An isoleucine on a surface loop is the landmark of this site, with both the sheet and a helix of the starting binder resting against it. It belongs to a serine protease inhibitor of the potato inhibitor I family from Salvia divinorum, here the target of a 75-residue minibinder. All structures and binding effects described below are computed predictions rather than measurements.

Target sequence: MQSSVDQLICRGKTSWPELLMKNGEEAAVVIESENPFVRAMVIKEGTPVSYIFSCNRVLVVVNECGNVISIPVVG

Starting binder: NHHIYRVYILQEYKGRTKIIVLYTDTLEEAFNIVDRVVEMLRENGLKAKVEEKKEGERYIVYVKTKDMKFTFIIQ

Backbone model:
Amino acid sequence: MQSSVDQLICRGKTSWPELLMKNGEEAAVVIESENPFVRAMVIKEGTPVSYIFSCNRVLVVVNECGNVISIPVVG
Amino acid sequence: NHHIYRVYILQEYKGRTKIIVLYTDTLEEAFNIVDRVVEMLRENGLKAKVEEKKEGERYIVYVKTKDMKFTFIIQ
Repeated sequence: MQSSVDQLICRGKTSWPELLMKNGEEAAVVIESENPFVRAMVIKEGTPVSYIFSCNRVLVVVNECGNVISIPVVG
Repeated sequence: NHHIYRVYILQEYKGRTKIIVLYTDTLEEAFNIVDRVVEMLRENGLKAKVEEKKEGERYIVYVKTKDMKFTFIIQ
């Protein structure tokens, strides 16, 4: 169940539009350096993921070249 | 107390659609997200065409490139 307000109660920075098209592994490092409360997980597009919202997770979705193709957000 | 803006982002890439929902405290922050996405696309060599509309109390921004399309709905 998506709770549209859950992101509002998470600590720290919650979105990284500036990391779009960057290398996914480098993006994950930046994300964790900028928000110590999250783990950034690099996954390929099309990977099945949990629908459960988490304040401690940022999914870094990459294409086959390893470049970020979706805005990384806490969730 | 602040007005909370909901930024609904519909991303189309390789025939797949992804929906991202973000919240901002100001309209300026919402449009900064749009600007950062456009900036990143252009920095990576993509020609981004941007079209803005206002429908009632909500703003819609279409960002179209060869490979990716974004629809931002801000309200």

That isoleucine is the target's Ile71. The binder's first two strands meet it and its neighbours Ile69, Ser70 and Val73, while the binder's first helix lies along the target's Pro17, Glu18, Leu20 and Met21. Every mutation is in the binder, and each mutant is built on and compared with the best design so far.

## Mutant 1: Ile9Thr

Is Ile9Thr predicted to bind the target more strongly?

Result: No, it appears to bind more weakly. Ile9, on the binder's first strand, packs against the target's Ile71. Threonine is smaller and more polar, probably a poor partner for that hydrocarbon side chain, and the mutant has no reliable docked position.

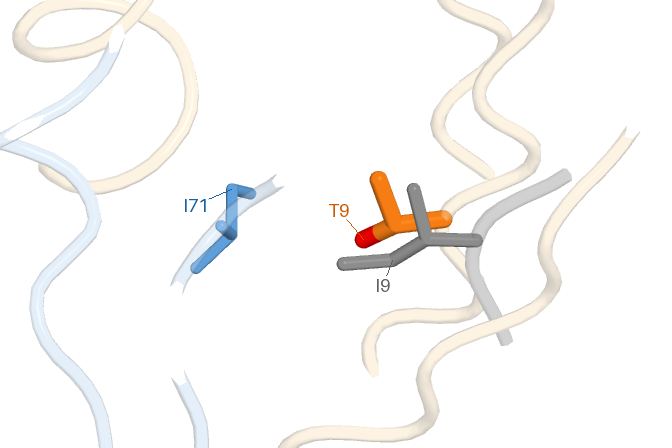
Ile9Thr beside the target's Ile71, with the old side chain in gray, the new one in orange and the target in blue. Each close-up shows one of several predicted models, with close polar atoms joined by dashes; only those that persist from model to model count as bonds in the text.

## Mutant 2: Asn44Arg

Which better describes Asn44Arg: a stronger predicted binder than the best design so far, or a weaker one?

Result: A weaker one. Asn44, on the binder's first helix, rests on the target's Met21. A long, charged arginine may be hard to accommodate there, though the complex is too uncertain to show its contacts.

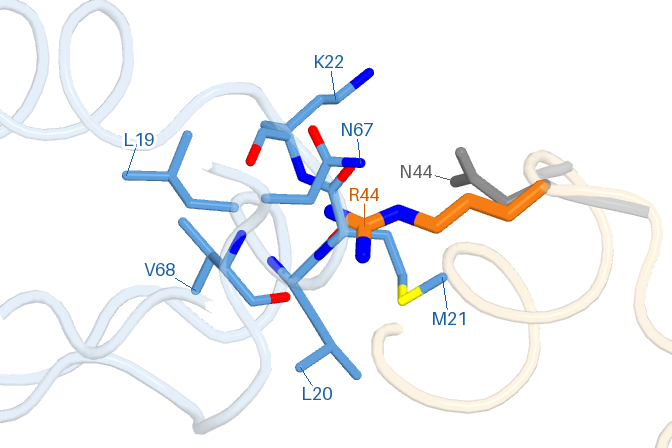
Asn44Arg laid onto the earlier design's pose, near the target's Leu20, Met21 and Lys22.

## Mutant 3: Lys18Trp/Met40Asp

For predicted binding, is Lys18Trp/Met40Asp an upgrade or a downgrade?

Result: A downgrade. The binder's Lys18, on the second strand, hydrogen-bonds to the target's Ser70, and its helical Met40 packs on the target's Glu18 and Leu20. Tryptophan may disrupt that bond, and aspartate could repel Glu18. No dependable pose emerges, and either mutation could be responsible.

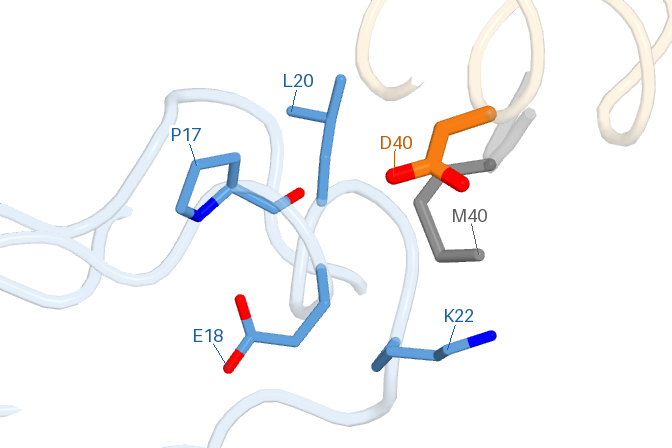
Met40Asp with the target's Pro17, Glu18, Leu20 and Lys22.

## Mutant 4: Ile20Val/Asn44Gln

What happens to predicted affinity when Ile20Val/Asn44Gln is introduced?

Result: It falls. The binder's Ile20 reaches from the second strand to the target's Ile71 and Val73, and valine may be too short to cover them. Glutamine meanwhile lengthens the side chain facing the target's Met21. The placement becomes uncertain, and the two effects cannot be separated.

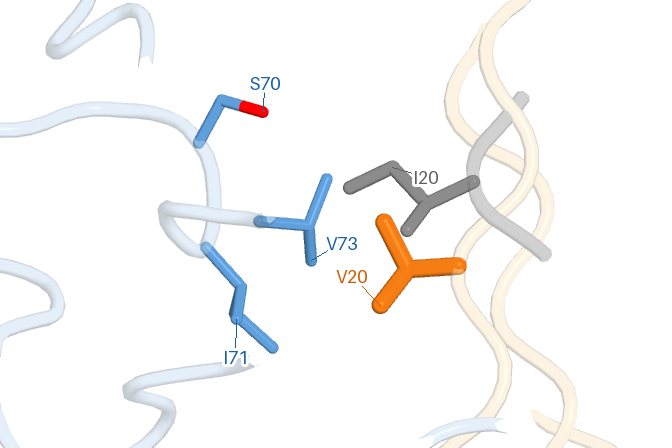
Ile20Val with the target's Ser70, Ile71 and Val73.

## Mutant 5: Arg36Lys

Following Arg36Lys, how does predicted binding compare with the best design so far?

Result: It is far better. On the binder's helix, Arg36 packs on the target's Pro17; lysine touches both Pro17 and Glu18. The binder's Met40 also picks up the target's Lys22. A slimmer side chain that keeps the positive charge may let the helix settle beside the acidic Glu18. Lys36 is carried forward.

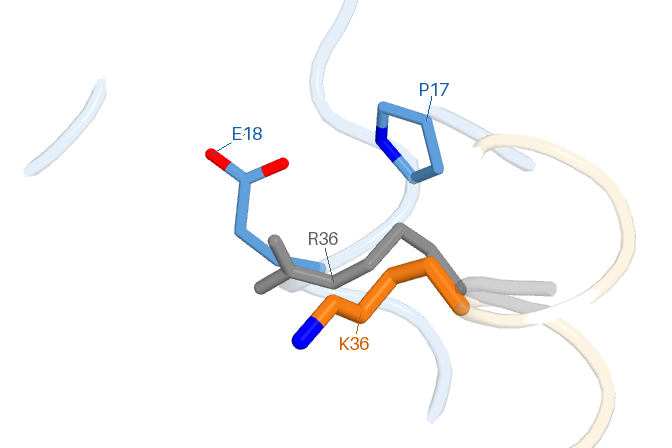
Arg36Lys with the target's Pro17 and Glu18.

## Mutant 6: Met40Ile

Is Met40Ile predicted to bind more strongly?

Result: No, it appears to bind much more weakly. Isoleucine keeps methionine's contacts with the target's Glu18 and Leu20 but swaps Lys22 for Met21, and the binder's Leu41 loses the target's Leu20. Branching close to the backbone may hold the helix at an awkward distance.

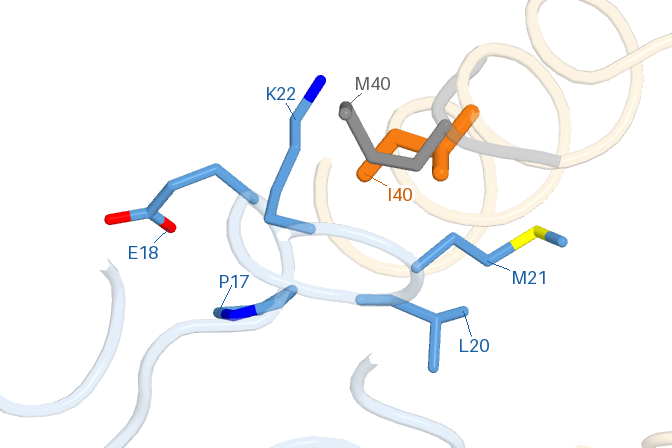
Met40Ile with the target's Glu18, Leu20, Met21 and Lys22.

## Mutant 7: Phe70Leu

Does Phe70Leu make a stronger or a weaker predicted binder?

Result: A much weaker one. Phe70, on the binder's fifth strand, packs on the target's Leu20, whereas leucine finds no lasting contact. The binder's Met40 also loses that Leu20, its Val37 loses the target's Ile71, and its Ile20 shifts from Val73 to Ile71. The aromatic ring seems to support the surrounding packing.

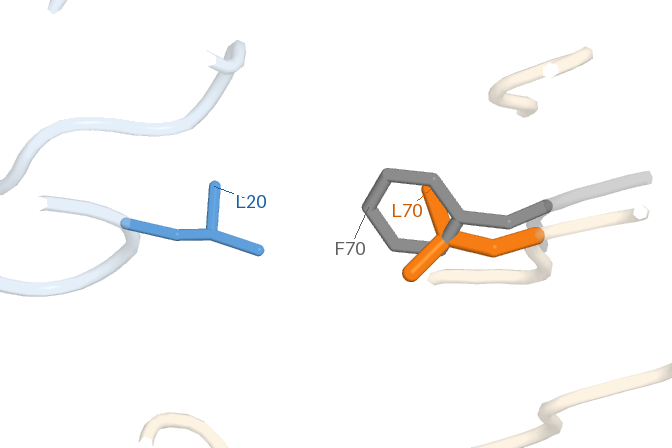
Phe70Leu with the target's Leu20.

## Mutant 8: Gln11Asn/Lys36Leu

Is Gln11Asn/Lys36Leu a predicted upgrade or downgrade?

Result: A large downgrade. The binder's Gln11, on the first strand, hydrogen-bonds to the backbone of the target's Ile69 and touches Ser70. The mutant docks differently, with Asn11 at the target's Gln2 and Leu36 on Leu8 instead of Pro17 and Glu18. Shortening one side chain and neutralizing the other may weaken two anchors at once.

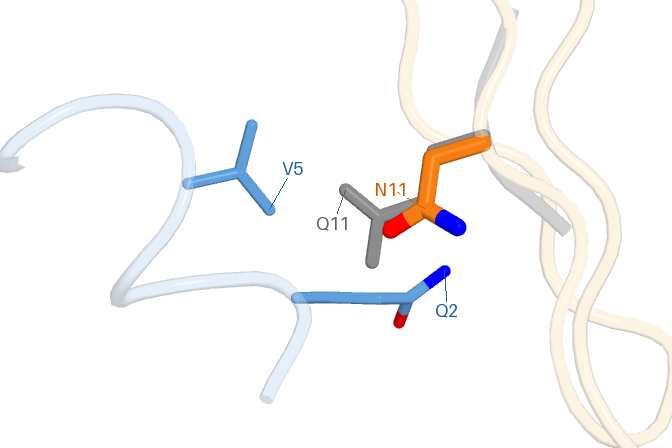
Gln11Asn near the target's Gln2 and Val5, with the old binder laid onto the new pose.

## Mutant 9: Asn44Trp

What does Asn44Trp do to predicted affinity?

Result: Affinity falls sharply. Tryptophan might seem a natural partner for the target's Met21, but the modest asparagine contact gives way to a complex with no trustworthy arrangement. As with arginine and glutamine, the extra size may be the trouble.

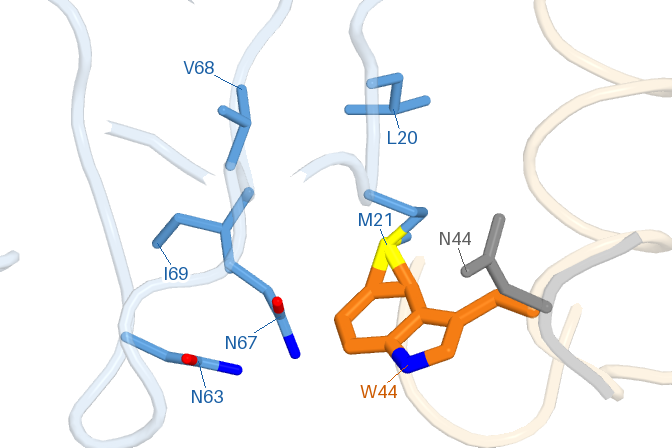
Asn44Trp with the target's Leu20, Met21, Asn67 and Ile69.

## Mutant 10: Ile20Leu/Val37Ala

Following Ile20Leu/Val37Ala, how does predicted binding compare?

Result: It is better. The binder's Ile20 touches only the target's Val73 at this stage, while leucine spans Ile71 and Val73. On the helix, Ala37 keeps valine's contact with Ile71 and gives up the target's Leu20.

The binder's Phe72 now reaches Ile71 too, and its Gln11 hydrogen-bonds to Ser70. In exchange, its Lys14 loses a salt bridge to Glu45 and its Leu22 leaves Ser15. The pair may improve the fit around Ile71, and both are carried forward.

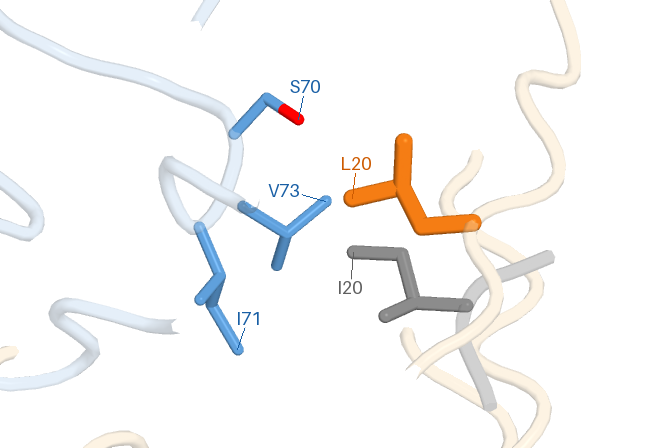
Ile20Leu with the target's Ser70, Ile71 and Val73.

## Mutant 11: Lys36Glu/Met40Glu

Is Lys36Glu/Met40Glu predicted to bind more strongly?

Result: No, it appears to bind far more weakly. Glu40 keeps methionine's packing on the target's Glu18 and Leu20 and forms a salt bridge with Lys22. Glu36 still touches Pro17, but puts a negative charge where lysine meets Glu18. Repulsion from that acidic residue plausibly outweighs the new bridge.

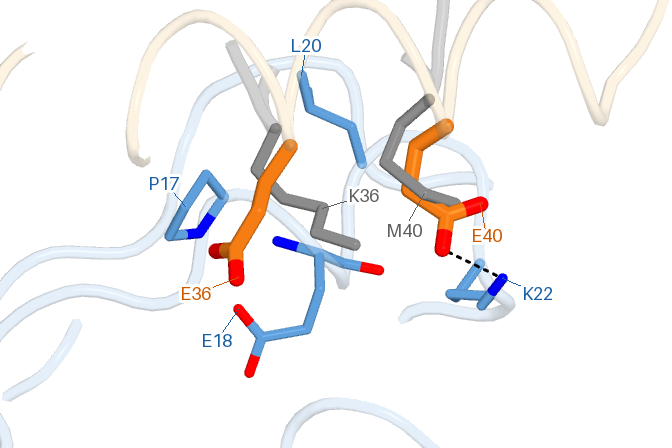
Lys36Glu/Met40Glu with the target's Pro17, Glu18, Leu20 and Lys22.

## Mutant 12: Ala37Gln/Asn44Ile

Which describes Ala37Gln/Asn44Ile: a stronger predicted binder or a weaker one?

Result: A weaker one. These helix positions leave the target's Ile71 and Met21 as the binder moves to another site. There Gln37 hydrogen-bonds to the backbone of the target's Tyr51, and Ile44 packs on the same residue. The original site may lack room for one or both replacements.

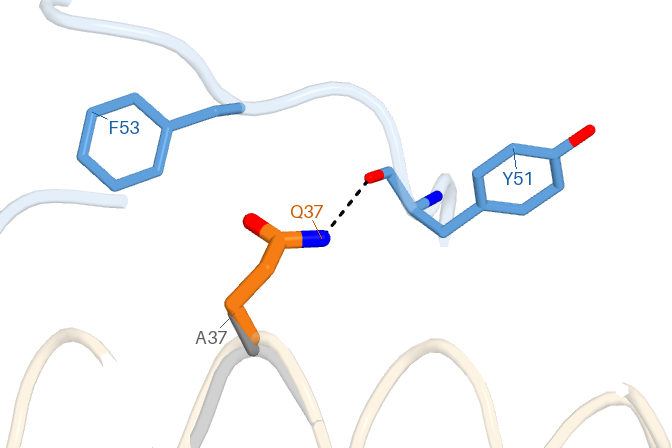
Ala37Gln near the target's Tyr51 and Phe53, with the old binder laid onto the new pose.

## Mutant 13: Met68Ile

For predicted binding, is Met68Ile an upgrade or a downgrade?

Result: Neither; a sideways move. From a binder loop, either side chain packs on the target's Ile69, suggesting some freedom in hydrophobic shape. The binder's Arg16 and Tyr23 gain contacts with the target's Glu45 and Gln7, without evident benefit. Met68 stays.

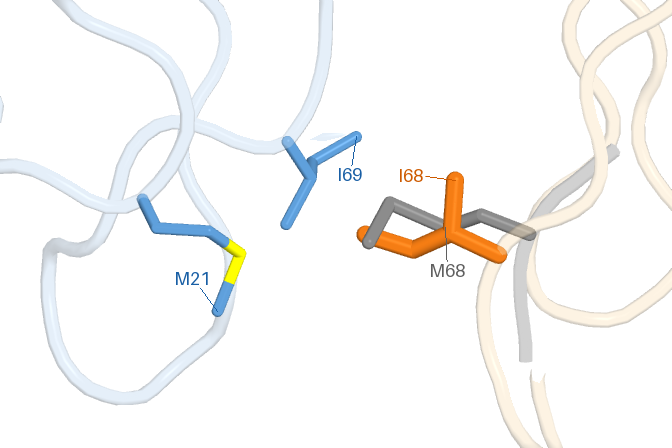
Met68Ile with the target's Met21 and Ile69.

## Mutant 14: Tyr23Asn

What happens to predicted affinity with Tyr23Asn?

Result: It holds steady. In this design, Tyr23 on the binder's second strand only grazes the target's Leu8 and Thr14. Asparagine likewise just brushes Ser4, Gln7 and Leu8, so there is probably little to lose. The binder's Arg16 again gains packing on the target's Glu45. Tyr23 stays.

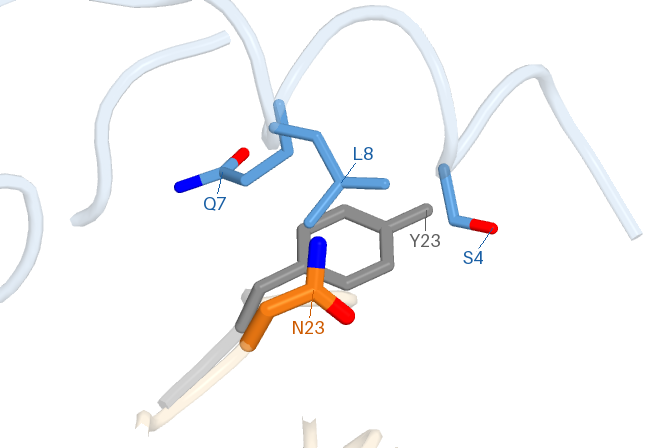
Tyr23Asn with the target's Ser4, Gln7 and Leu8.

## Mutant 15: Leu22Ile/Lys36Glu

Following Leu22Ile/Lys36Glu, how does the binder compare in predicted binding?

Result: It binds worse. On the second strand, Ile22 adds the target's Ser15 to leucine's contact with Val73. The binder's Tyr23 gains Gln7, but its Leu20 loses Val73. Glu36 again sits close to the target's Glu18, making repulsion a likely cause, though this pair cannot isolate it.

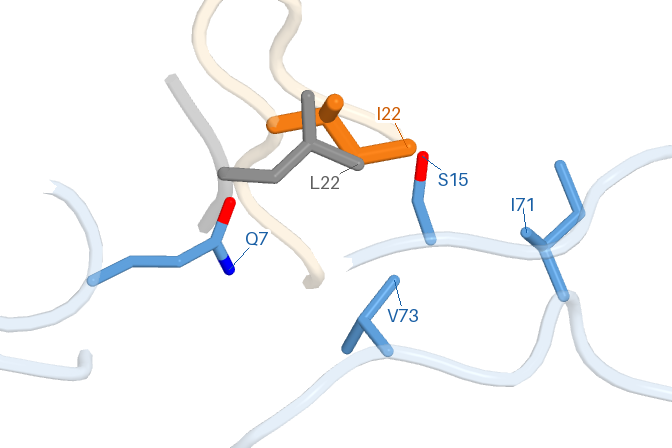
Leu22Ile with the target's Gln7, Ser15, Ile71 and Val73.

## Mutant 16: Leu22Val/Met40Ala

Is Leu22Val/Met40Ala predicted to bind more strongly?

Result: Yes, it appears to. Val22 keeps the target's Val73 and adds Ser15. Ala40 retains only Glu18 of methionine's partners, and the binder's Leu41 loses the target's Met21. The contacts alone do not explain the gain, though smaller side chains may let the surfaces sit more comfortably. Both mutations are carried forward.

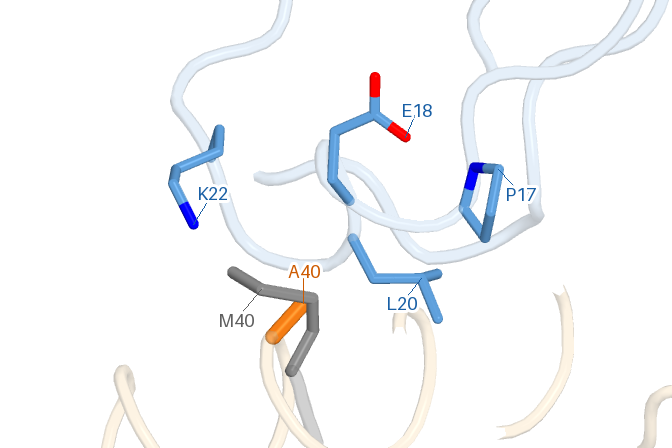
Met40Ala with the target's Pro17, Glu18, Leu20 and Lys22.

## Mutant 17: Tyr23Leu/Ala37Val

Does Tyr23Leu/Ala37Val give a stronger or a weaker predicted binder?

Result: A weaker one. The binder's Tyr23 now packs on the target's Ser4, Val5, Gln7 and Leu8, with a backbone hydrogen bond to Gln7; leucine merely skims Leu8. Val37 presses on Ile71, which alanine only brushes, but the binder's Phe72 loses Ile71 and its Ala40 loses Glu18. A new salt bridge from the binder's Lys36 to Glu18 does not compensate. Lost tyrosine packing, crowding by valine, or both could be at work.

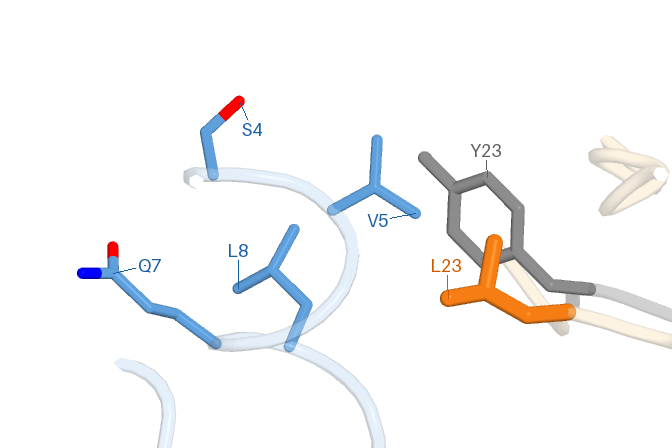
Tyr23Leu with the target's Ser4, Val5, Gln7 and Leu8.

## What the target wants

The best design overall is mutant 16, carrying Ile20Leu/Leu22Val/Arg36Lys/Val37Ala/Met40Ala. It is predicted to bind far better than the starting design, with a confidently modelled interface.

Final binder: NHHIYRVYILQEYKGRTKILVVYTDTLEEAFNIVDKAVEALRENGLKAKVEEKKEGERYIVYVKTKDMKFTFIIQ

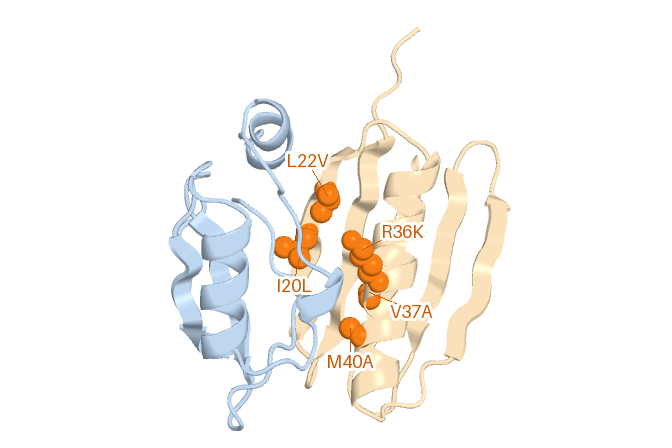
The final complex, with the target in pale blue, the binder in pale orange and side chains that differ from the start as orange spheres.

The predictions favor hydrophobic cover for the target's Ile71 and Val73, supplied by the binder's Ile9, Leu20, Val22 and Phe72, and an aromatic Phe70 against the target's Leu20. At the rim, the binder's Gln11 hydrogen-bonds to the target's Ser70 and the Ile71 backbone, its Arg16 pairs with Glu45, and its Tyr23 lies against Ser4, Val5, Gln7 and Leu8. Binder position 68 accepts methionine or isoleucine.

Along the binder's helix, the predictions favor Lys36 beside the target's Pro17 and Glu18, and Asn44 beside Met21. Alanine is favored at binder positions 37 and 40, although each arrives with a second mutation. They disfavor acidic residues near the target's Glu18 and, in the binder, threonine at 9, isoleucine at 40, leucine at 70 and bulkier side chains at 44.